Researcher: The target is a bacterial HicB-like antitoxin domain protein: MEYTIKIFPDPEGDGDYIAEVEELYGCSAFCESQEIALQEIETAIQLWLETAKKHGKPIPLPKGSKIKDPKKRFNVIFPESLLKTVDEYRGKHGLKRSELLACAAERYMASAN

The starting minibinder is: QDYSNYSLKEKNEIIKEYEKEYENKISKETIKEYSKLSSEEIKYKIYSLQKEFKREIRKISKKKVKEKLKEIQIKFIEILLEIEDKLNQ

This is the structural model for those sequences.
Amino acid sequence: MEYTIKIFPDPEGDGDYIAEVEELYGCSAFCESQEIALQEIETAIQLWLETAKKHGKPIPLPKGSKIKDPKKRFNVIFPESLLKTVDEYRGKHGLKRSELLACAAERYMASAN
Amino acid sequence: QDYSNYSLKEKNEIIKEYEKEYENKISKETIKEYSKLSSEEIKYKIYSLQKEFKREIRKISKKKVKEKLKEIQIKFIEILLEIEDKLNQ
Repeated sequence: MEYTIKIFPDPEGDGDYIAEVEELYGCSAFCESQEIALQEIETAIQLWLETAKKHGKPIPLPKGSKIKDPKKRFNVIFPESLLKTVDEYRGKHGLKRSELLACAAERYMASAN
Repeated sequence: QDYSNYSLKEKNEIIKEYEKEYENKISKETIKEYSKLSSEEIKYKIYSLQKEFKREIRKISKKKVKEKLKEIQIKFIEILLEIEDKLNQ
């Protein structure tokens, strides 16, 4: 899994660079060069994950891992009246049919506990 | 400051003094002073402390900088996670 790393000049203008991990709040490294900051951010990620685990904090998934969740086409049979209602709702809210159905399935499974 | 003539024992004691100083700066009591700041502003203040700590330790011993930075980074992360919890109440 790969987290998103941002590298930018230190806002204080000291000539250092800051590397941050977008998905992990407070996970950072800083160095006199971008190359060293990239090396140190890997250590910071490991420290962050270990610390968060010790404190019982949820571990954010990398945004890249969501991109690696491939979509598959499949066919379903719906009652026509239900499909009409789905299409009216998604049209009102600017959603694709597949987006609405995926969200509804996730909610149902989360609440069916 | 030139530490080339210092003994290993002397260098270690100076490093311990800096480590204690930065631990006090990142304590929960000190971070309470940041209550008016956004989480982003608090994050950058803590980054500034990490940078200062790394810079000072490197002057004393390049070999020890990674080890000591790891120790203080765990404390920084713990504080940042607690701040995030308070902001999400």

Where do they meet?

Modeller: Binder helix 3 crosses the target's strands, including Phe30, beside an acidic loop spanning Asp10 to Asp16. Helix 4 lies against target Tyr25 and a helix bearing Leu47 and Trp48. All structures and binding changes here are computed, not measured.

Researcher: Call the best design so far the parent. One variant puts proline in place of Lys43 and Tyr44, and phenylalanine in place of Arg55. Lys43 contacts target Glu20, Tyr44 contacts target Phe8 and Glu20, and Arg55 pairs with target Asp14 and Asp16. Is it predicted to outperform the parent?

Modeller: No, it underperforms, with no reliable pose. The prolines probably disrupt helix 3, and phenylalanine cannot form salt bridges.

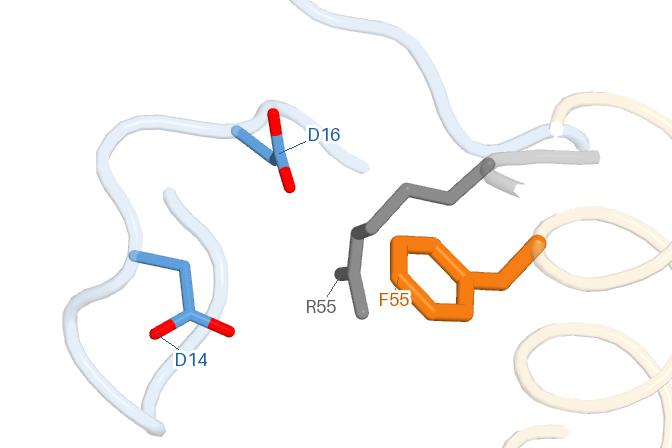
Phenylalanine (orange) in place of Arg55 (gray), with target Asp14 and Asp16 (blue). Throughout, dashed lines are the polar contacts of just the one model drawn; only those that persist from model to model count as bonds in the text.

Researcher: Take glutamate in place of Ser48, which hydrogen-bonds to target Glu12, and leucine in place of noncontacting Ile83. Is the prediction better, worse or a tie?

Modeller: Worse, and the pose is uncertain. Repulsion from the acidic loop is plausible, though neither substitution is isolated.

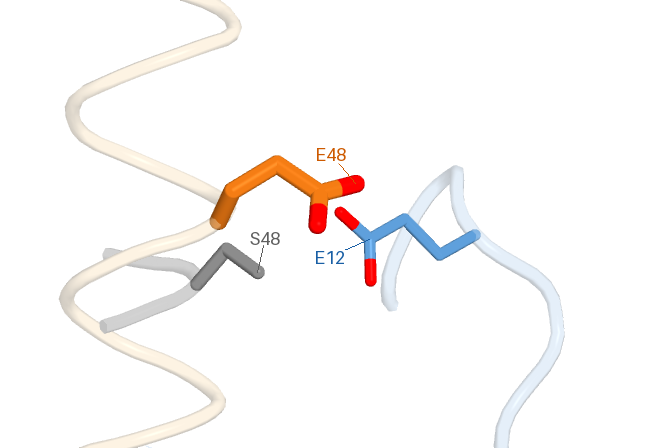
Glutamate in place of Ser48, overlaid on the parent's pose beside target Glu12.

Researcher: Serine in place of Lys66, which has no steady contact: predicted gain, loss or wash?

Modeller: A gain, making this the parent. Ser66 also lacks a lasting partner. Binder Lys43 now rests against target Gly26, and binder Asp85 against target Lys57, but the cause is unclear.

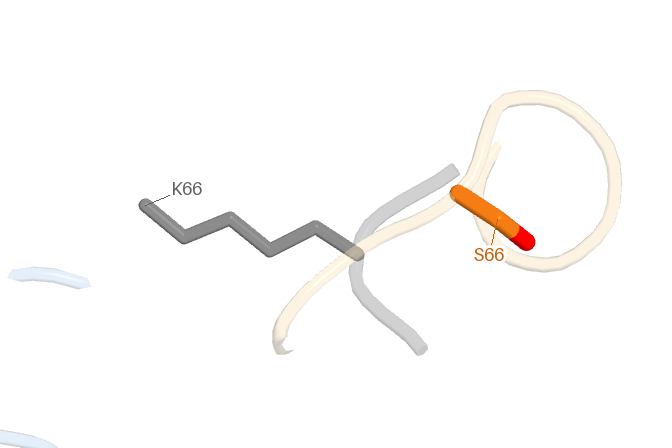
Serine in place of Lys66, with no target residue nearby.

Researcher: Lys54 bonds to target Phe30's backbone and Glu40, while Ile83 grazes target Tyr25. Do phenylalanine in place of Lys54 and valine in place of Ile83 leave predicted binding intact?

Modeller: Yes, they improve it, and both carry forward. Phe54 lies against target Phe30, Val83 loses contact, and Ser66 hydrogen-bonds to target Glu40. Aromatic packing may help, but the credit cannot be divided.

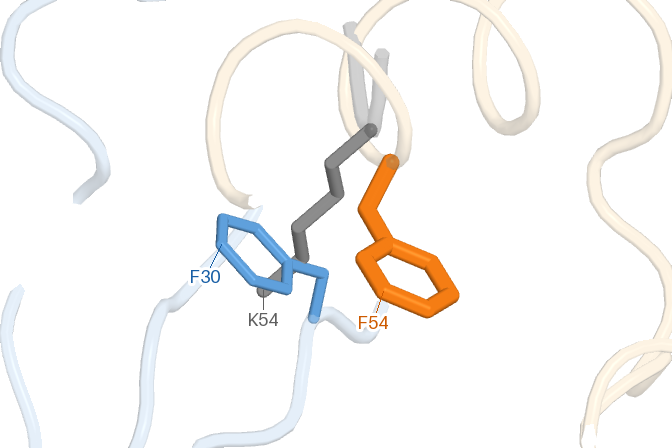
Phenylalanine in place of Lys54, superimposed beside target Phe30.

Researcher: Consider isoleucine in place of Arg58, arginine in place of noncontacting Lys59, and asparagine in place of Ser66. Arg58 touches target Asp16, Phe30, Cys31 and Glu32, and Ser66 has that Glu40 bond. Would modelled binding be better or worse?

Modeller: Far worse, without a dependable pose. Losing Arg58's salt bridges may contribute.

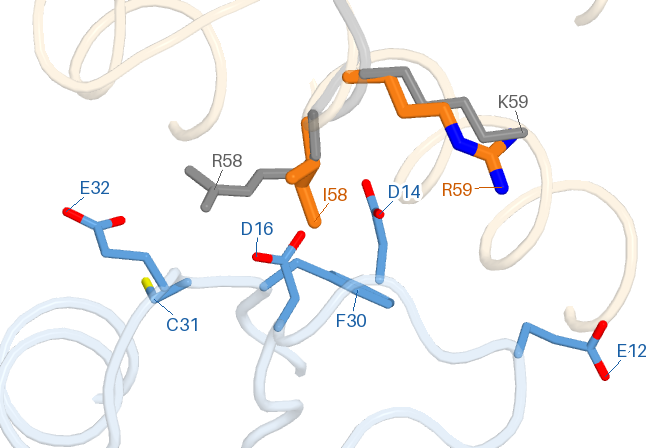
Isoleucine and arginine in place of Arg58 and Lys59, overlaid near target Asp16, Phe30 and Glu32.

Researcher: Now alanine in place of noncontacting Ile42, asparagine in place of Lys64, which grazes target Glu40, and phenylalanine in place of Leu80, which touches target Tyr25. Is this expected to outperform the parent?

Modeller: It is, and it becomes the parent. Phe80 covers target Tyr25 and Gly26, Ala42 brushes that tyrosine, and Asn64 has no steady partner. The broader ring may fit this loop better, though its effect is not isolated.

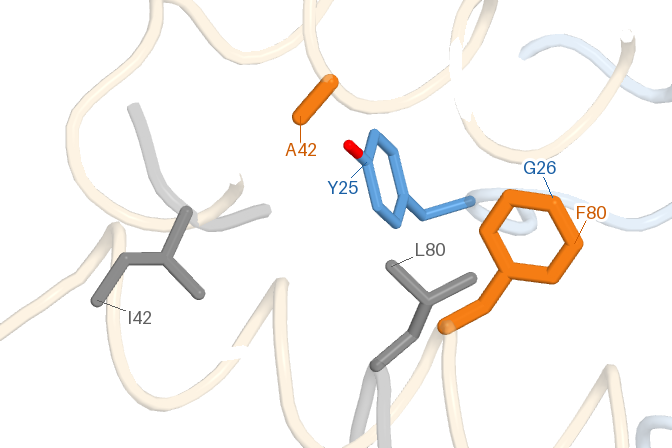
Phenylalanine and alanine in place of Leu80 and Ile42, with target Tyr25 and Gly26.

Researcher: Lys51 contacts target Asp10, Asp14 and Phe30, Glu78 hydrogen-bonds to target His55, and Phe80 covers target Tyr25 and Gly26. How would you tag the prediction for glutamate in place of Lys51, lysine in place of Glu78 and leucine in place of Phe80?

Modeller: Far worse, and no trustworthy pose emerges. Glu51 would face the acidic loop, so repulsion is a likely contributor.

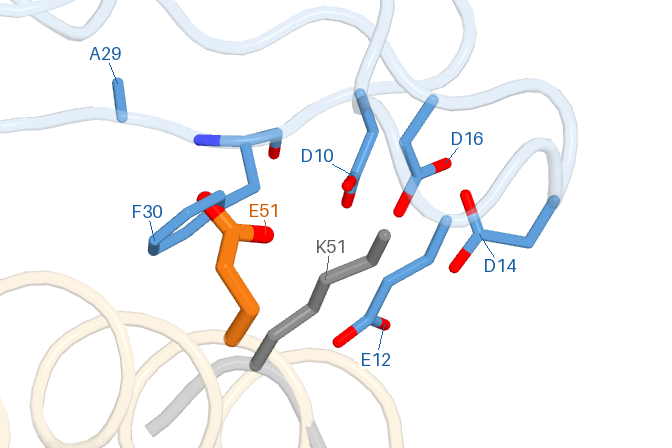
Glutamate in place of Lys51, overlaid near target Asp10, Asp14 and Phe30.

Researcher: Tyrosine in place of Val65, which lacks a target partner: computed gain, loss or wash?

Modeller: A wash, so the parent stays. Tyrosine finds no partner either, which probably explains it.

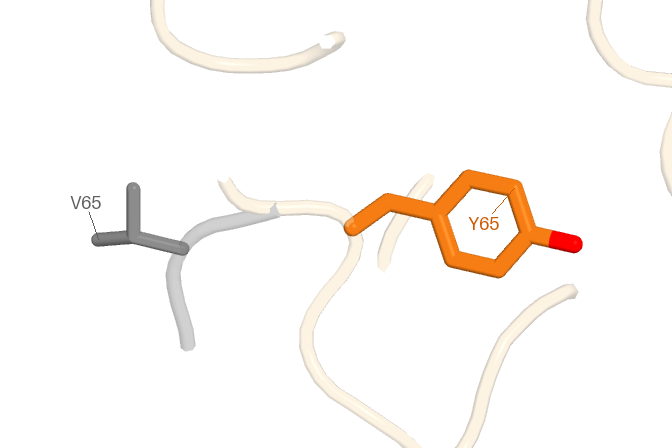
Tyrosine in place of Val65, superimposed, with no target residue nearby.

Researcher: Tyr47 touches target Glu20, Gly26, Ser28 and Phe30, while Leu87 brushes target Tyr25. Do asparagine in place of Tyr47 and lysine in place of Leu87 leave predicted binding intact?

Modeller: Yes, essentially untouched, and neither is kept. Asn47 retains only target Phe30, and Lys87 loses contact. New hydrogen bonds from binder Tyr44 and Arg58 may compensate.

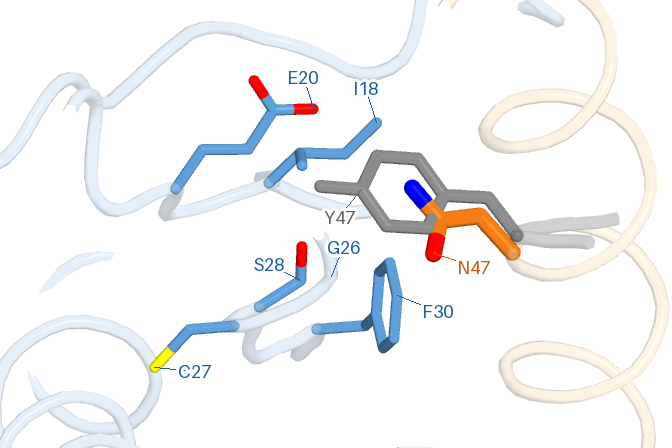
Asparagine in place of Tyr47, with target Glu20, Gly26, Ser28 and Phe30.

Researcher: Arg55 pairs with target Asp14 and Asp16, Lys70 touches target Leu47, and Glu84 touches target Tyr25. With isoleucine in place of Arg55 and phenylalanine in place of both others, is predicted binding better or worse?

Modeller: Far worse, and the binder shifts. Ile55 only grazes target Asp10, while Phe70 meets target Thr43 and Leu47, and Phe84 keeps the tyrosine contact. The lost salt bridges are a plausible cause.

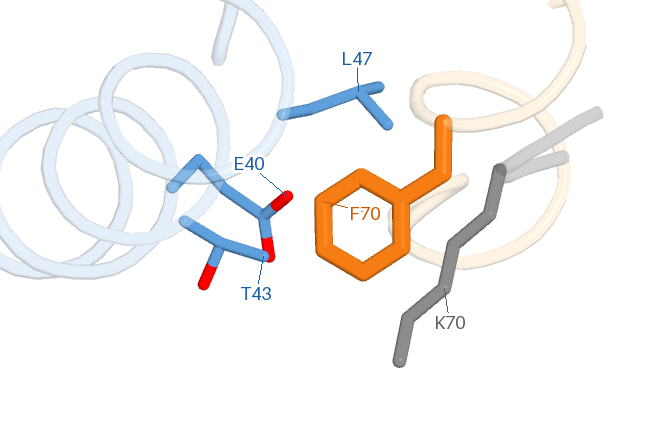
Phenylalanine in place of Lys70, with target Glu40, Thr43 and Leu47.

Researcher: Is glutamine in place of Phe53, which makes no lasting contact, predicted to beat the parent?

Modeller: No, it is on par and is not adopted. Gln53 also stays off the target, presumably why little changes.

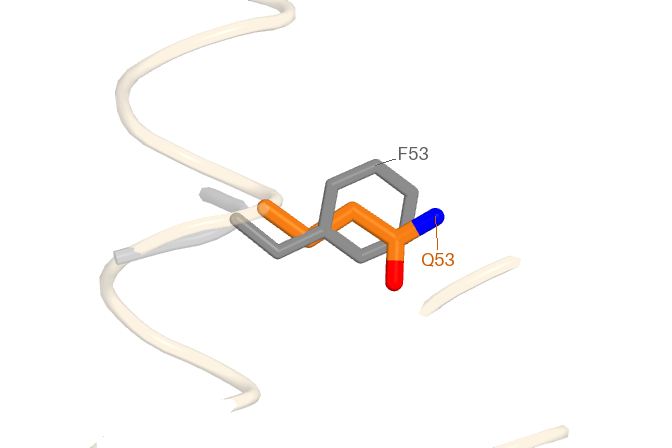
Glutamine in place of Phe53, with no target residue nearby.

Researcher: Take asparagine in place of Glu78, target His55's partner, and arginine in place of Leu81, which nestles against target Trp48, Thr51, Ala52 and Lys57. Better, worse or a tie in the model?

Modeller: Worse. Asn78 merely brushes target Thr51 and His55, and Arg81 keeps only target Lys57. Losing the hydrogen bond, the nonpolar packing or both could explain it.

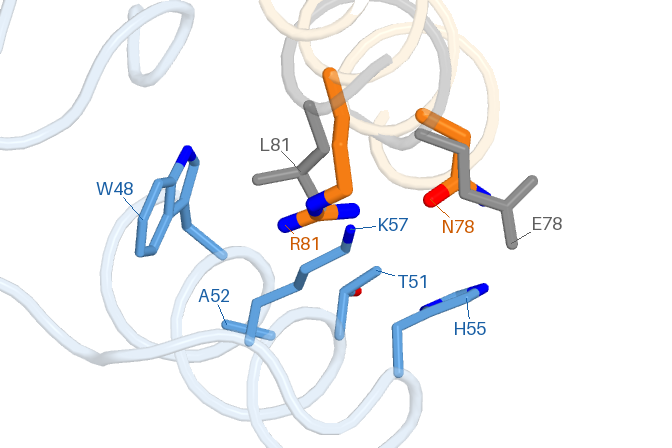
Arginine and asparagine in place of Leu81 and Glu78, with target Trp48, His55 and Lys57.

Researcher: Lys51 meets the target's acidic loop and Phe30, Lys70 touches target Leu47, and Phe80 covers target Tyr25 and Gly26. Isoleucine in place of Lys51, histidine in place of Lys70 and glutamine in place of Phe80: predicted gain, loss or wash?

Modeller: A large loss, with a shifted pose. Ile51 rests on target Ile18 and Phe30, His70 keeps target Leu47, and Gln80 retains only target Tyr25. Losing Lys51's salt bridges may matter, but both variants that remove them also remove Phe80.

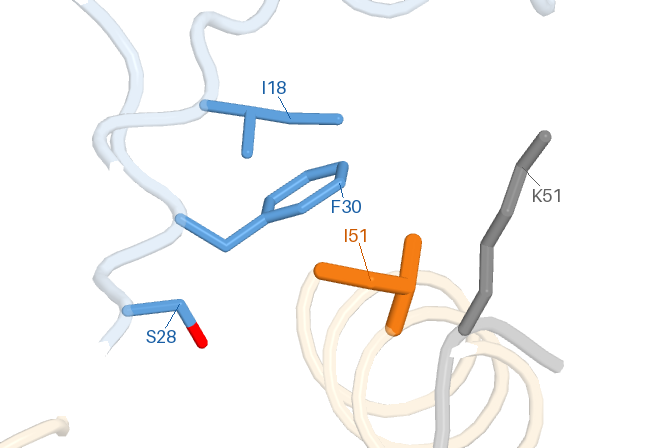
Isoleucine in place of Lys51, superimposed near target Ile18, Ser28 and Phe30.

Researcher: Consider proline in place of Arg58, now paired with target Glu40, and tyrosine in place of Leu81, on the target's Trp48 patch. Do they leave predicted binding intact?

Modeller: No, they impair it. Tyr81 keeps the packing and adds hydrogen bonds to the target's backbone, but Pro58 loses contact, and binder Lys51 and Arg55 release target Asp14. Proline may distort helix 3, and tyrosine's own effect is unknown.

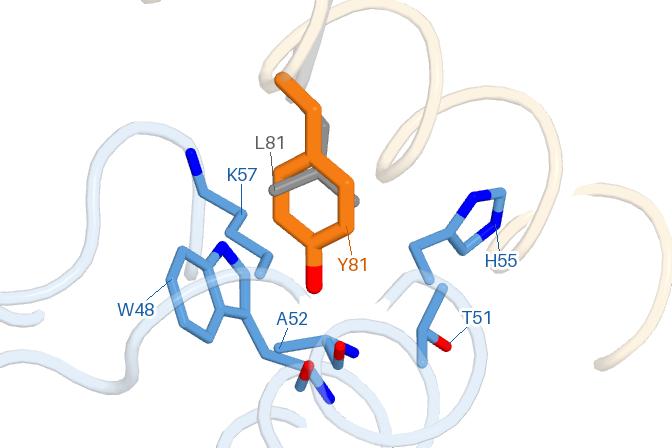
Tyrosine in place of Leu81, superimposed near target Trp48, Thr51, Ala52 and Lys57.

Researcher: Would serine in place of Asp85, which forms a salt bridge with target Lys57, make modelled binding better or worse?

Modeller: About the same, so the parent stays. Ser85 touches target His93 and Gly94 instead. The salt bridge seems dispensable, or the new contacts offset its loss.

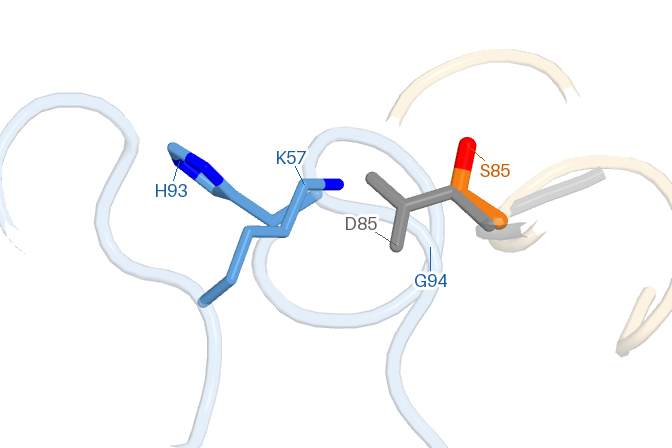
Serine in place of Asp85, superimposed near target Lys57, His93 and Gly94.

Researcher: Take valine in place of Tyr18 in helix 1, with isoleucine in place of Leu49 and lysine in place of Glu52 in helix 3. None of the old residues consistently touches the target. Is this predicted to outperform the parent?

Modeller: It is, and all three are kept. The new residues also stay off the target, though binder Ser48 gains a hydrogen bond to target Glu12. Lys52's positive charge may suit the nearby acidic loop, but the contacts do not settle the cause.

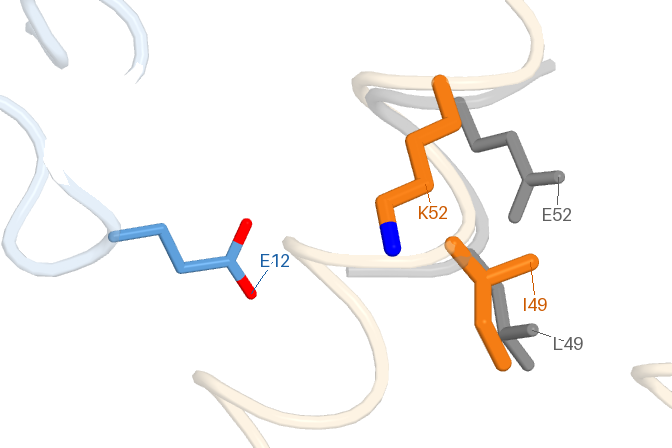
Lysine and isoleucine in place of Glu52 and Leu49, with target Glu12.

Researcher: Which design comes out best overall?

Modeller: That variant, which has a confidently modelled interface and is predicted to bind far better than the start: QDYSNYSLKEKNEIIKEVEKEYENKISKETIKEYSKLSSEEAKYKIYSIQKKFFREIRKISKKNVSEKLKEIQIKFIEIFLEVEDKLNQ

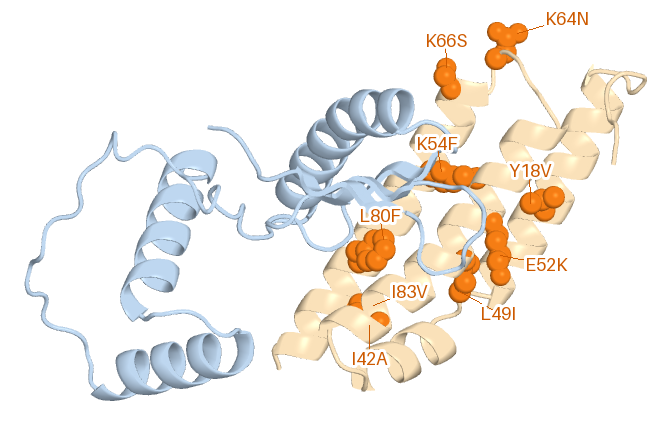
The final complex, with the target pale blue, the binder pale orange and side chains that differ from the start as orange spheres.

Researcher: What does this target want from a binder?

Modeller: The predictions favor positive side chains along binder helix 3: Lys51 and Arg55 facing the acidic loop, Lys43 at target Glu20 and Arg58 at target Glu40. Binder Tyr44 and Tyr47 cover the strands, though Tyr47 appears replaceable.

On helix 4 they favor nonpolar packing, with Ile74, Ile77 and Leu81 against the target's helix and Phe80 over target Tyr25 and Gly26, alongside Glu78's hydrogen bond to target His55.

They disfavor variants with proline in helix 3, acidic residues facing the acidic loop, nonpolar replacements for that loop's basic partners, or arginine at binder position 81. Each of those came with other substitutions, so the individual preferences remain inferences.